# Nanobody variants against YafQ

The target is the bacterial mRNA interferase YafQ.

Target sequence: MKYQLKITRSFKIDYKKLNKQETQDTDEIIKKLLDDSPLEEKNHDHELTGNYSGYRECHVHPDLLLVYKKDSDECVLVMTCYRISSHTNIFDIKKSQKK

Starting nanobody, numbered sequentially along the chain: QVQLVESGGGLVQPGGSLRLSCAASGFTFSKYNMNWVRQPPGKGLEWVSGIGPMGIIATYADSVEGRFTIIRDNDKKMVYLQMTSLKTEDTAVYYCAKDREPYPGIPGENGGFESEGQGTQVTVSS

Predicted starting complex, target first:
């Protein structure tokens, strides 16, 4: 594989909540990304902006989103998976407003 | 009956490399997360690394992350541990272990694991 995989604590928490089919489908998408293989159009793989500049998101299912980042350090290629959850769980803007 | 047979250990100098192998039989290999655990001299078992059934999700103890790589081959029913940048603290008997509960789950965090093999000795010494 072209990239080395890292996973965050948040990803582990999200991943444990997945059922068997969601888990298998997530693993298949991660494999393609680690091989630097193109995803299918239905996966809507794209770069995030703003506070998430440098991160990418793709759809494993319509409301099962993988947030990841590929870092190109001179000697090591690393892909870090940050989240695997619904849009609301990942991007809940209202939480920041309720301080 | 579950059988896990470890091999590939040896004596190496600090900074050296080794590749451990584990041959698995007696269970549906593709249904389970697989792990490496180790027992340093005079200490209890310590989880080292785990890998999911598809060979994609790999997890590591903080002490070995960046130095060790876990790999599995479902066709051959093999698990490997590629060790690099070895330290004297890595000296231990290394065991291959199957997660007790079937996939899904995070390798090494899914209800414990079972080790049945004799292990393979890794000694890192100047």
């Amino acid at each position: 594989m072209k990239y080395q995989l890292k996973i965050t604590r948040s990803f582990k928490i999200d991943y444990k909540k997945l059922n068997k089919q969601e888990t298998q489908d997530t693993d298949e998408i991660i494999k393609k990304l680690l091989d630097d293989s193109p995803l299918e159009e239905k996966n809507h793989d794209h770069e995030l902006t703003g506070n998430y500049s440098g991160y990418r998101e793709c759809h494993v299912h319509p409301d099962l989103l993988l947030v990841y980042k590929k870092d190109s350090d001179e000697c090591v290629l690393v892909m870090t998976c940050y989240r695997i959850s619904s849009h609301t769980n990942i991007f809940d803007i209202k939480k920041s407003q309720k301080k | 009956q579950v059988q896990l047979v470890e091999s590939g250990g040896g004596l190496v100098q600090p900074g050296g490399s080794l590749r451990l192998s584990c041959a698995a039989s007696g269970f549906t290999f593709s249904k389970y997360n697989m792990n490496w655990v180790r027992q340093p001299p005079g200490k209890g078992l310590e989880w080292v690394s785990g890998i999911g059934p598809m060979g994609i999700i790999a997890t590591y103890a903080d002490s070995v992350e960046g130095r060790f790589t876990i790999i599995r081959d479902n066709d051959k029913k093999m698990v490997y541990l590629q060790m690099t940048s070895l330290k004297t603290e890595d000296t231990a008997v290394y065991y291959c272990a199957k997660d007790r509960e079937p996939y899904p789950g995070i390798p090494g965090e899914n209800g414990g694991f079972e080790s049945e093999g004799q292990g393979t000795q890794v000694t890192v010494s100047s």

All structures and binding outcomes here are computer predictions, not measurements.

## Around the target's Asp27 and neighbouring helices

Problem: How does the starting nanobody fare with glutamine in place of Ile56 and histidine in place of Pro104?

Solution: It ranks far worse, so the start is kept. Ile56 lay against target Ile30 and Lys31, and Pro104 against target Lys20 and Thr23. The variant cannot be placed reliably, and neither substitution can be blamed alone.

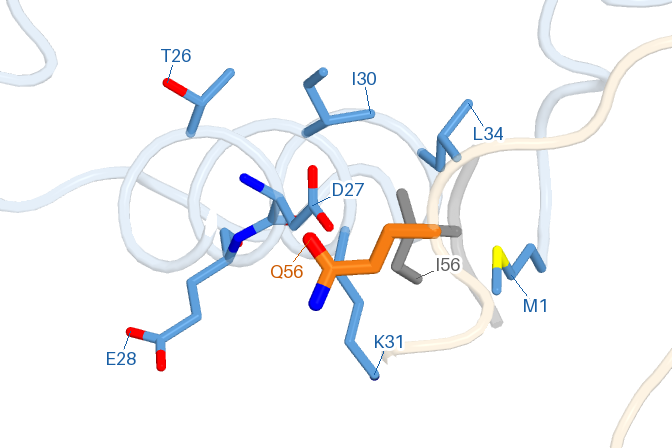
Glutamine in place of Ile56, overlaid on the earlier pose near target Ile30 and Lys31, with the old side chain gray, the new orange and the target blue. Each close-up shows one of several predicted models, with close polar atoms joined by dashes; only those that persist from model to model count as bonds in the text.

Problem: What about threonine in place of Met54 and valine in place of Ile56?

Solution: The pair ranks better and is carried forward. Met54 rested on target Asp27 and Glu28, whereas threonine, which has a hydroxyl, hydrogen-bonds to Asp27. Valine keeps the contacts with target Ile30 and Lys31 and adds Asp27. Either could help, although binder Pro104 loses its packing.

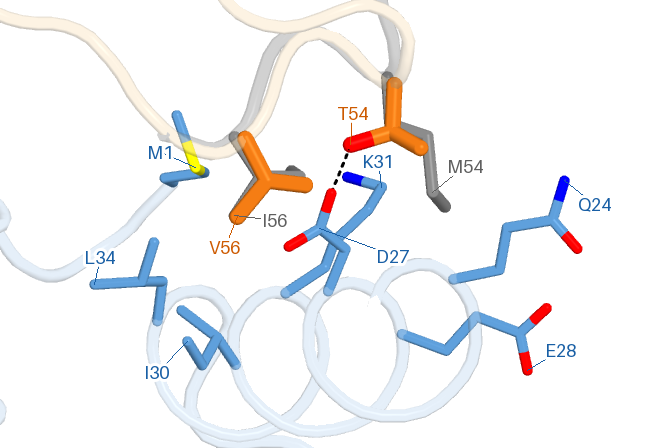
Thr54 and Val56 beside target Asp27, Ile30 and Lys31.

Problem: What follows from tyrosine in place of both Val56 and Ile106?

Solution: The predicted loss is large. Val56 sat against target Asp27, Ile30 and Lys31, and Ile106 against target Lys12, Tyr15 and Lys16. The rings may be too bulky, but no dependable structure emerges to confirm it.

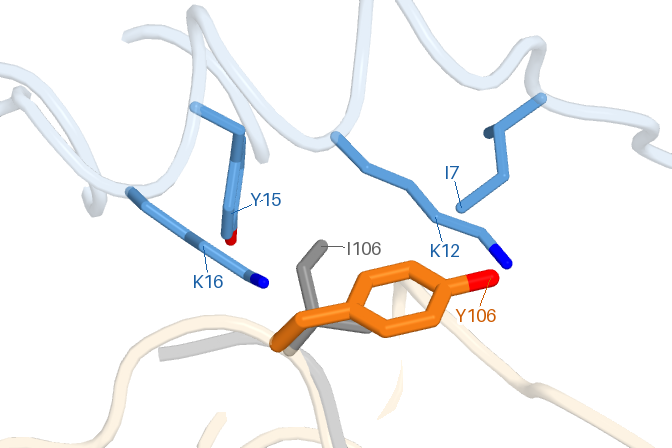
Tyrosine in place of Ile106, overlaid on the earlier pose near target Lys12 and Tyr15.

Problem: How do serine in place of Thr54 and alanine in place of Val56 fare?

Solution: They rank far worse, leaving the binding position uncertain. Both trim side chains that touched target Asp27. Serine retains a hydroxyl, while alanine lacks the branches that probably let valine reach target Ile30 and Lys31.

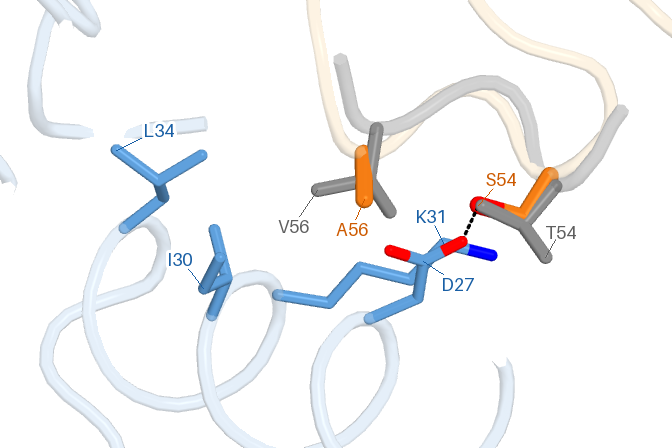
Ser54 and Ala56 with target Asp27, Ile30 and Lys31.

Problem: What happens with threonine in place of Val56 and arginine in place of Tyr103?

Solution: This trial is expected to hurt badly. Tyr103 lay along target Lys20 and Thr23 and hydrogen-bonded to Gln24. The new contacts are unresolved, but arginine may repel that lysine, and threonine makes a nonpolar side chain partly polar.

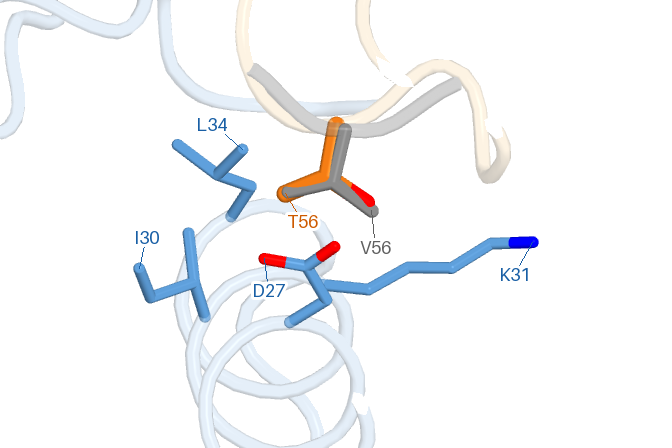
Threonine in place of Val56, with target Asp27, Ile30 and Lys31.

Problem: What comes of aspartate in place of the binder's Lys31 and serine in place of Thr54?

Solution: A predicted gain makes this the best design so far. Binder Lys31 had no stable partner, while aspartate forms a salt bridge with target Lys20, a plausible source of the gain. Serine preserves the hydrogen bond to target Asp27, and binder Glu109 gains contact with target Lys16. Alanine now looks the likelier problem in the earlier serine and alanine pair.

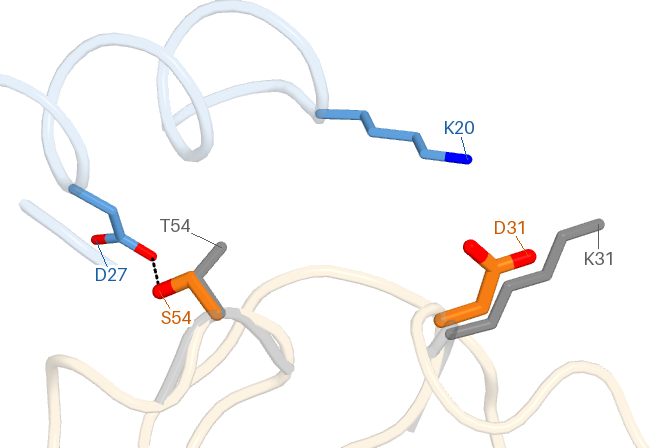
Asp31 and Ser54 with target Lys20 and Asp27.

Problem: What does leucine in place of Ser54 do alone?

Solution: It is predicted to be tolerated, ranking about level, and serine stays. Leucine trades the hydrogen bond for packing across target Asp27 and Glu28. Binder Val56 loses touch with Asp27, but binder Tyr103 gains a hydrogen bond to it, which may compensate.

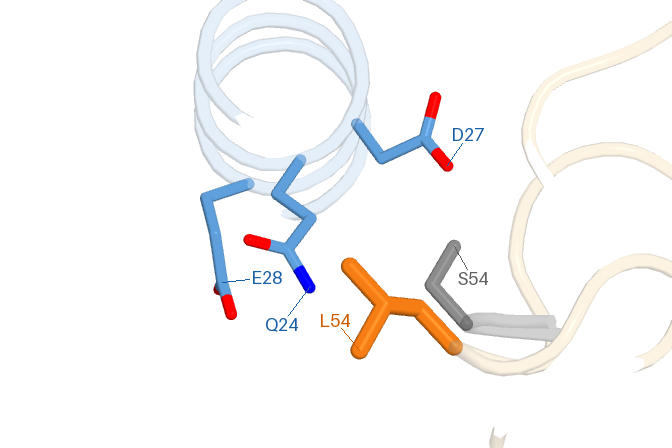
Leucine in place of Ser54 beside target Asp27 and Glu28.

Problem: How do aspartate in place of Val56 and isoleucine in place of Thr59 rank?

Solution: They rank far worse. The nanobody sits differently, and neither new residue holds a contact. Thr59 only grazed target Ile7, so the likelier cause is a negative charge where valine met the target's acidic Asp27 and nonpolar Ile30.

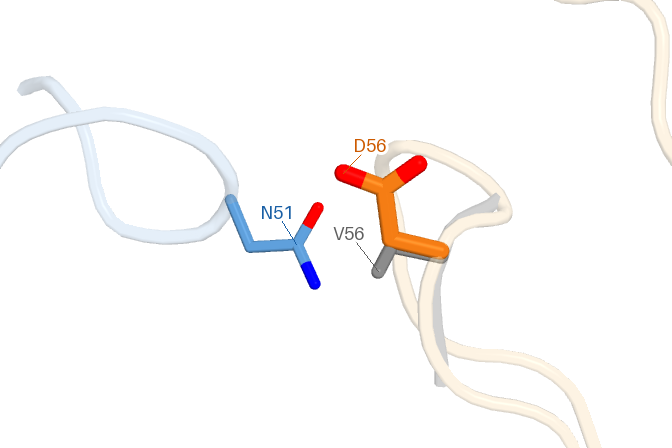
Aspartate in place of Val56 with target Asn51, the earlier binder overlaid on the variant's pose.

## The target's Tyr15 helix and the adjoining Ile30 patch

Problem: What about serine in place of Pro104 and asparagine in place of Ile106?

Solution: The result is a predicted loss. Proline only brushed the target, and serine finds no lasting contact. Asparagine touches target Lys12 and hydrogen-bonds to its backbone, but gives up isoleucine's packing with Tyr15 and Lys16. Binder Glu109 also loses its salt bridge to Lys16. The new bond apparently cannot repay these losses.

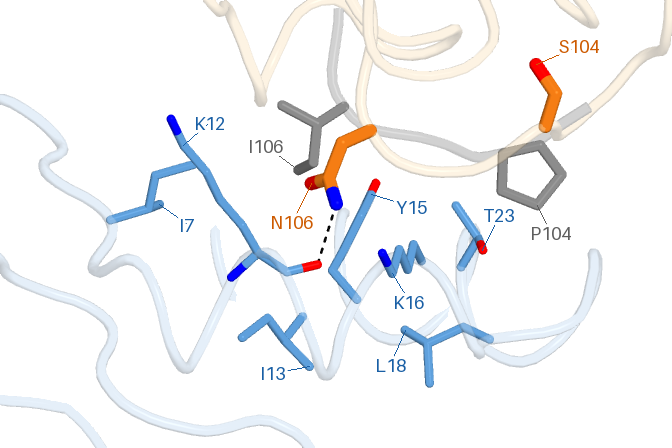
Ser104 and Asn106 with target Lys12, Tyr15 and Lys16.

Problem: What is the effect of alanine in place of both Gly105 and Ile106?

Solution: It is predicted to be very damaging. Position 105 remains at the fringe, while Ala106 keeps none of isoleucine's contacts and binder Glu109 loses its salt bridge to target Lys12. Lost nonpolar surface, reduced loop flexibility or both could be responsible.

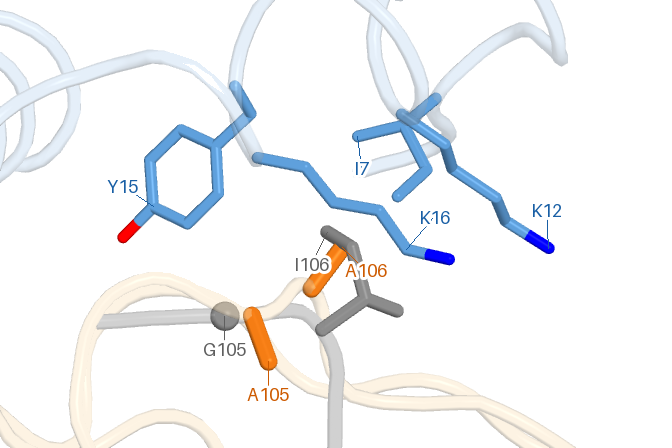
Ala105 and Ala106 with target Lys12, Tyr15 and Lys16.

Problem: How does the design fare with phenylalanine in place of Val56 and methionine in place of Gly105?

Solution: It ranks far worse, with no trustworthy arrangement of the complex. Phenylalanine may crowd valine's site by target Ile30, and methionine may not fit where glycine skimmed target Tyr15.

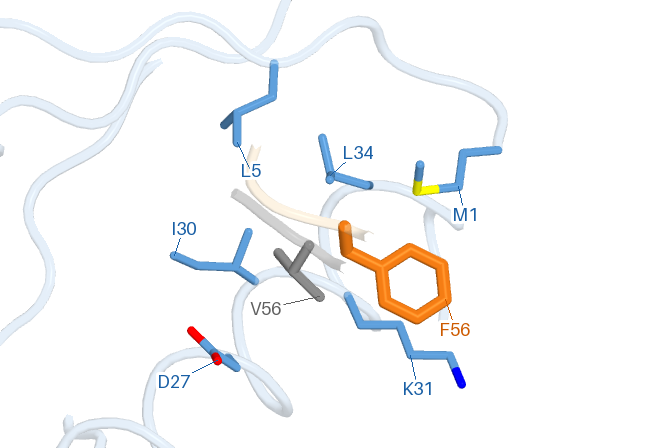
Phenylalanine in place of Val56, with target Ile30, Lys31 and Leu34.

Problem: What happens with lysine in place of Asp31 and isoleucine in place of Val56?

Solution: These substitutions are expected to hurt. Isoleucine touches the same target residues as valine, but lysine replaces the salt bridge to target Lys20 with a nearby like charge, suggesting repulsion. Binder Glu109 also loses its packing against target Lys16.

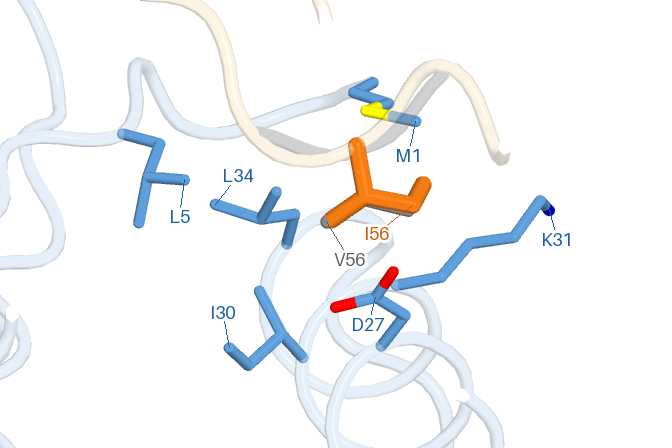
Isoleucine in place of Val56 beside target Asp27, Ile30 and Lys31.

Problem: What follows from alanine in place of Ser54 and leucine in place of Ile57?

Solution: The variant ranks worse. Alanine still touches target Asp27 but has no hydroxyl to bond with it, and binder Val56 loses contact there too. Leucine meets target Ile7 and Tyr15 as isoleucine did. A looser hold on Asp27 may explain the loss, though leucine's shape could contribute.

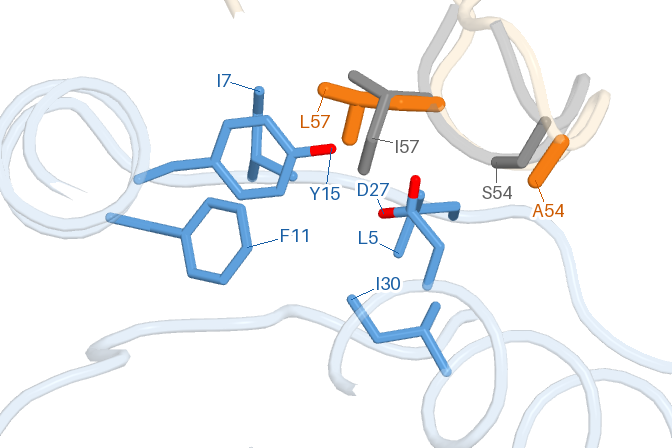
Ala54 and Leu57 with target Ile7, Tyr15 and Asp27.

Problem: What does asparagine in place of Pro104 do alone?

Solution: It ranks better and joins the best design so far. Proline grazed target Leu18 and Thr23, and asparagine only grazes Lys16, so the benefit seems indirect, perhaps from freeing the loop of proline's rigid ring. Binder Ile106 now reaches target Ile7 and Phe11, and binder Ile57 reaches target Leu5, although Ile106 and Glu109 let go of target Lys16.

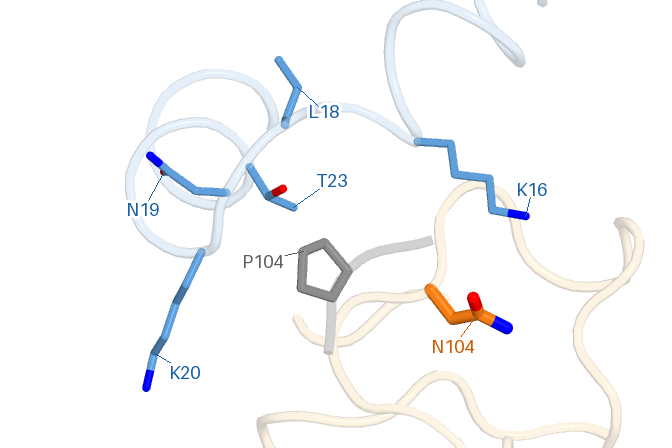
Asparagine in place of Pro104, with target Lys16, Leu18 and Thr23.

Problem: How do arginine in place of Val56 and tryptophan in place of Tyr103 fare?

Solution: They bring a large predicted loss, and the binder's placement becomes unclear. Arginine is long and charged where compact valine lay beside target Lys31. Tryptophan enlarges the ring by target Lys20 and Thr23 and may forfeit the hydrogen bond to Gln24. Either could be at fault.

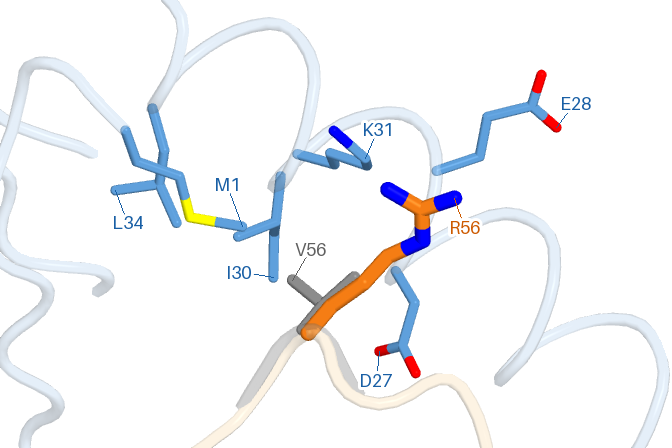
Arginine in place of Val56, overlaid on the earlier pose near target Asp27, Ile30 and Lys31.

Problem: What is the effect of serine in place of Gly105?

Solution: This substitution is predicted to be highly damaging. Glycine only skimmed target Tyr15 and Lys16, and serine makes no stable contact, yet neighbouring Ile106 loses target Phe11. The loop may depend on a backbone shape that glycine adopts most easily.

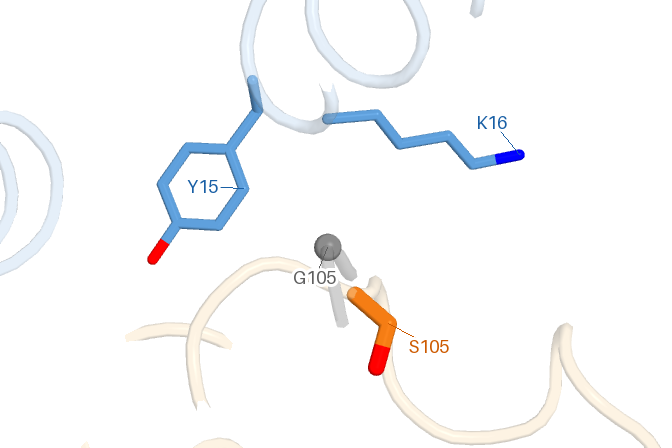
Serine in place of Gly105, with target Tyr15 and Lys16.

Problem: What about glycine in place of Ile106?

Solution: It ranks far worse, so isoleucine stays. Isoleucine nestled among target Ile7, Phe11, Lys12 and Tyr15, whereas glycine merely brushes Tyr15 and Lys16. Binder Asp31 also loses its salt bridge. New contacts by binder Ile57 and Tyr103 do not compensate, suggesting that Ile106 is a nonpolar anchor.

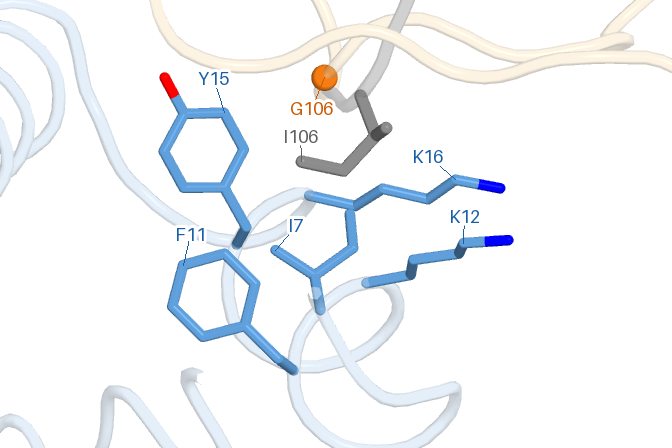
Glycine in place of Ile106, with target Ile7, Phe11 and Tyr15.

## The whole interface

The best design overall ranks far better than the start. It carries aspartate in place of Lys31, serine in place of Met54, valine in place of Ile56 and asparagine in place of Pro104.

Its sequence: QVQLVESGGGLVQPGGSLRLSCAASGFTFSDYNMNWVRQPPGKGLEWVSGIGPSGVIATYADSVEGRFTIIRDNDKKMVYLQMTSLKTEDTAVYYCAKDREPYNGIPGENGGFESEGQGTQVTVSS

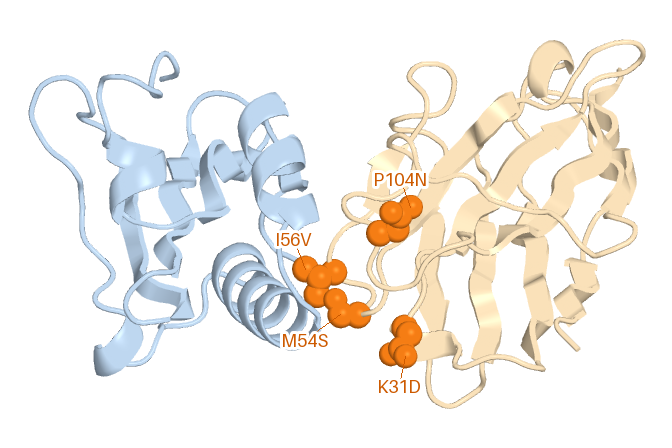
The final complex, with the target pale blue, the binder pale orange and the side chains that differ from the start as orange spheres.

The predictions favor branched nonpolar side chains at the heart of the interface: Ile106 against target Ile7, Phe11, Lys12 and Tyr15, Ile57 against target Leu5 and Tyr15, and Val56 against target Asp27, Ile30 and Lys31. Around them, they favor acidic partners for the target's lysines, with binder Asp31 at Lys20 and binder Glu109 at Lys12. Binder Tyr103 lies along target Lys20 and Thr23 and hydrogen-bonds to Gln24. Position 54 can meet target Asp27 with either serine's hydroxyl or leucine's packing, and the binder's long loop does best with Asn104 and Gly105.

The clearest things to avoid are stripping away the side chain at binder position 106 and adding one at 105. With less certainty, because those substitutions come in pairs, the predictions also disfavor a positive charge near target Lys20, replacing Tyr103, and an aromatic, polar, charged or very small residue at position 56.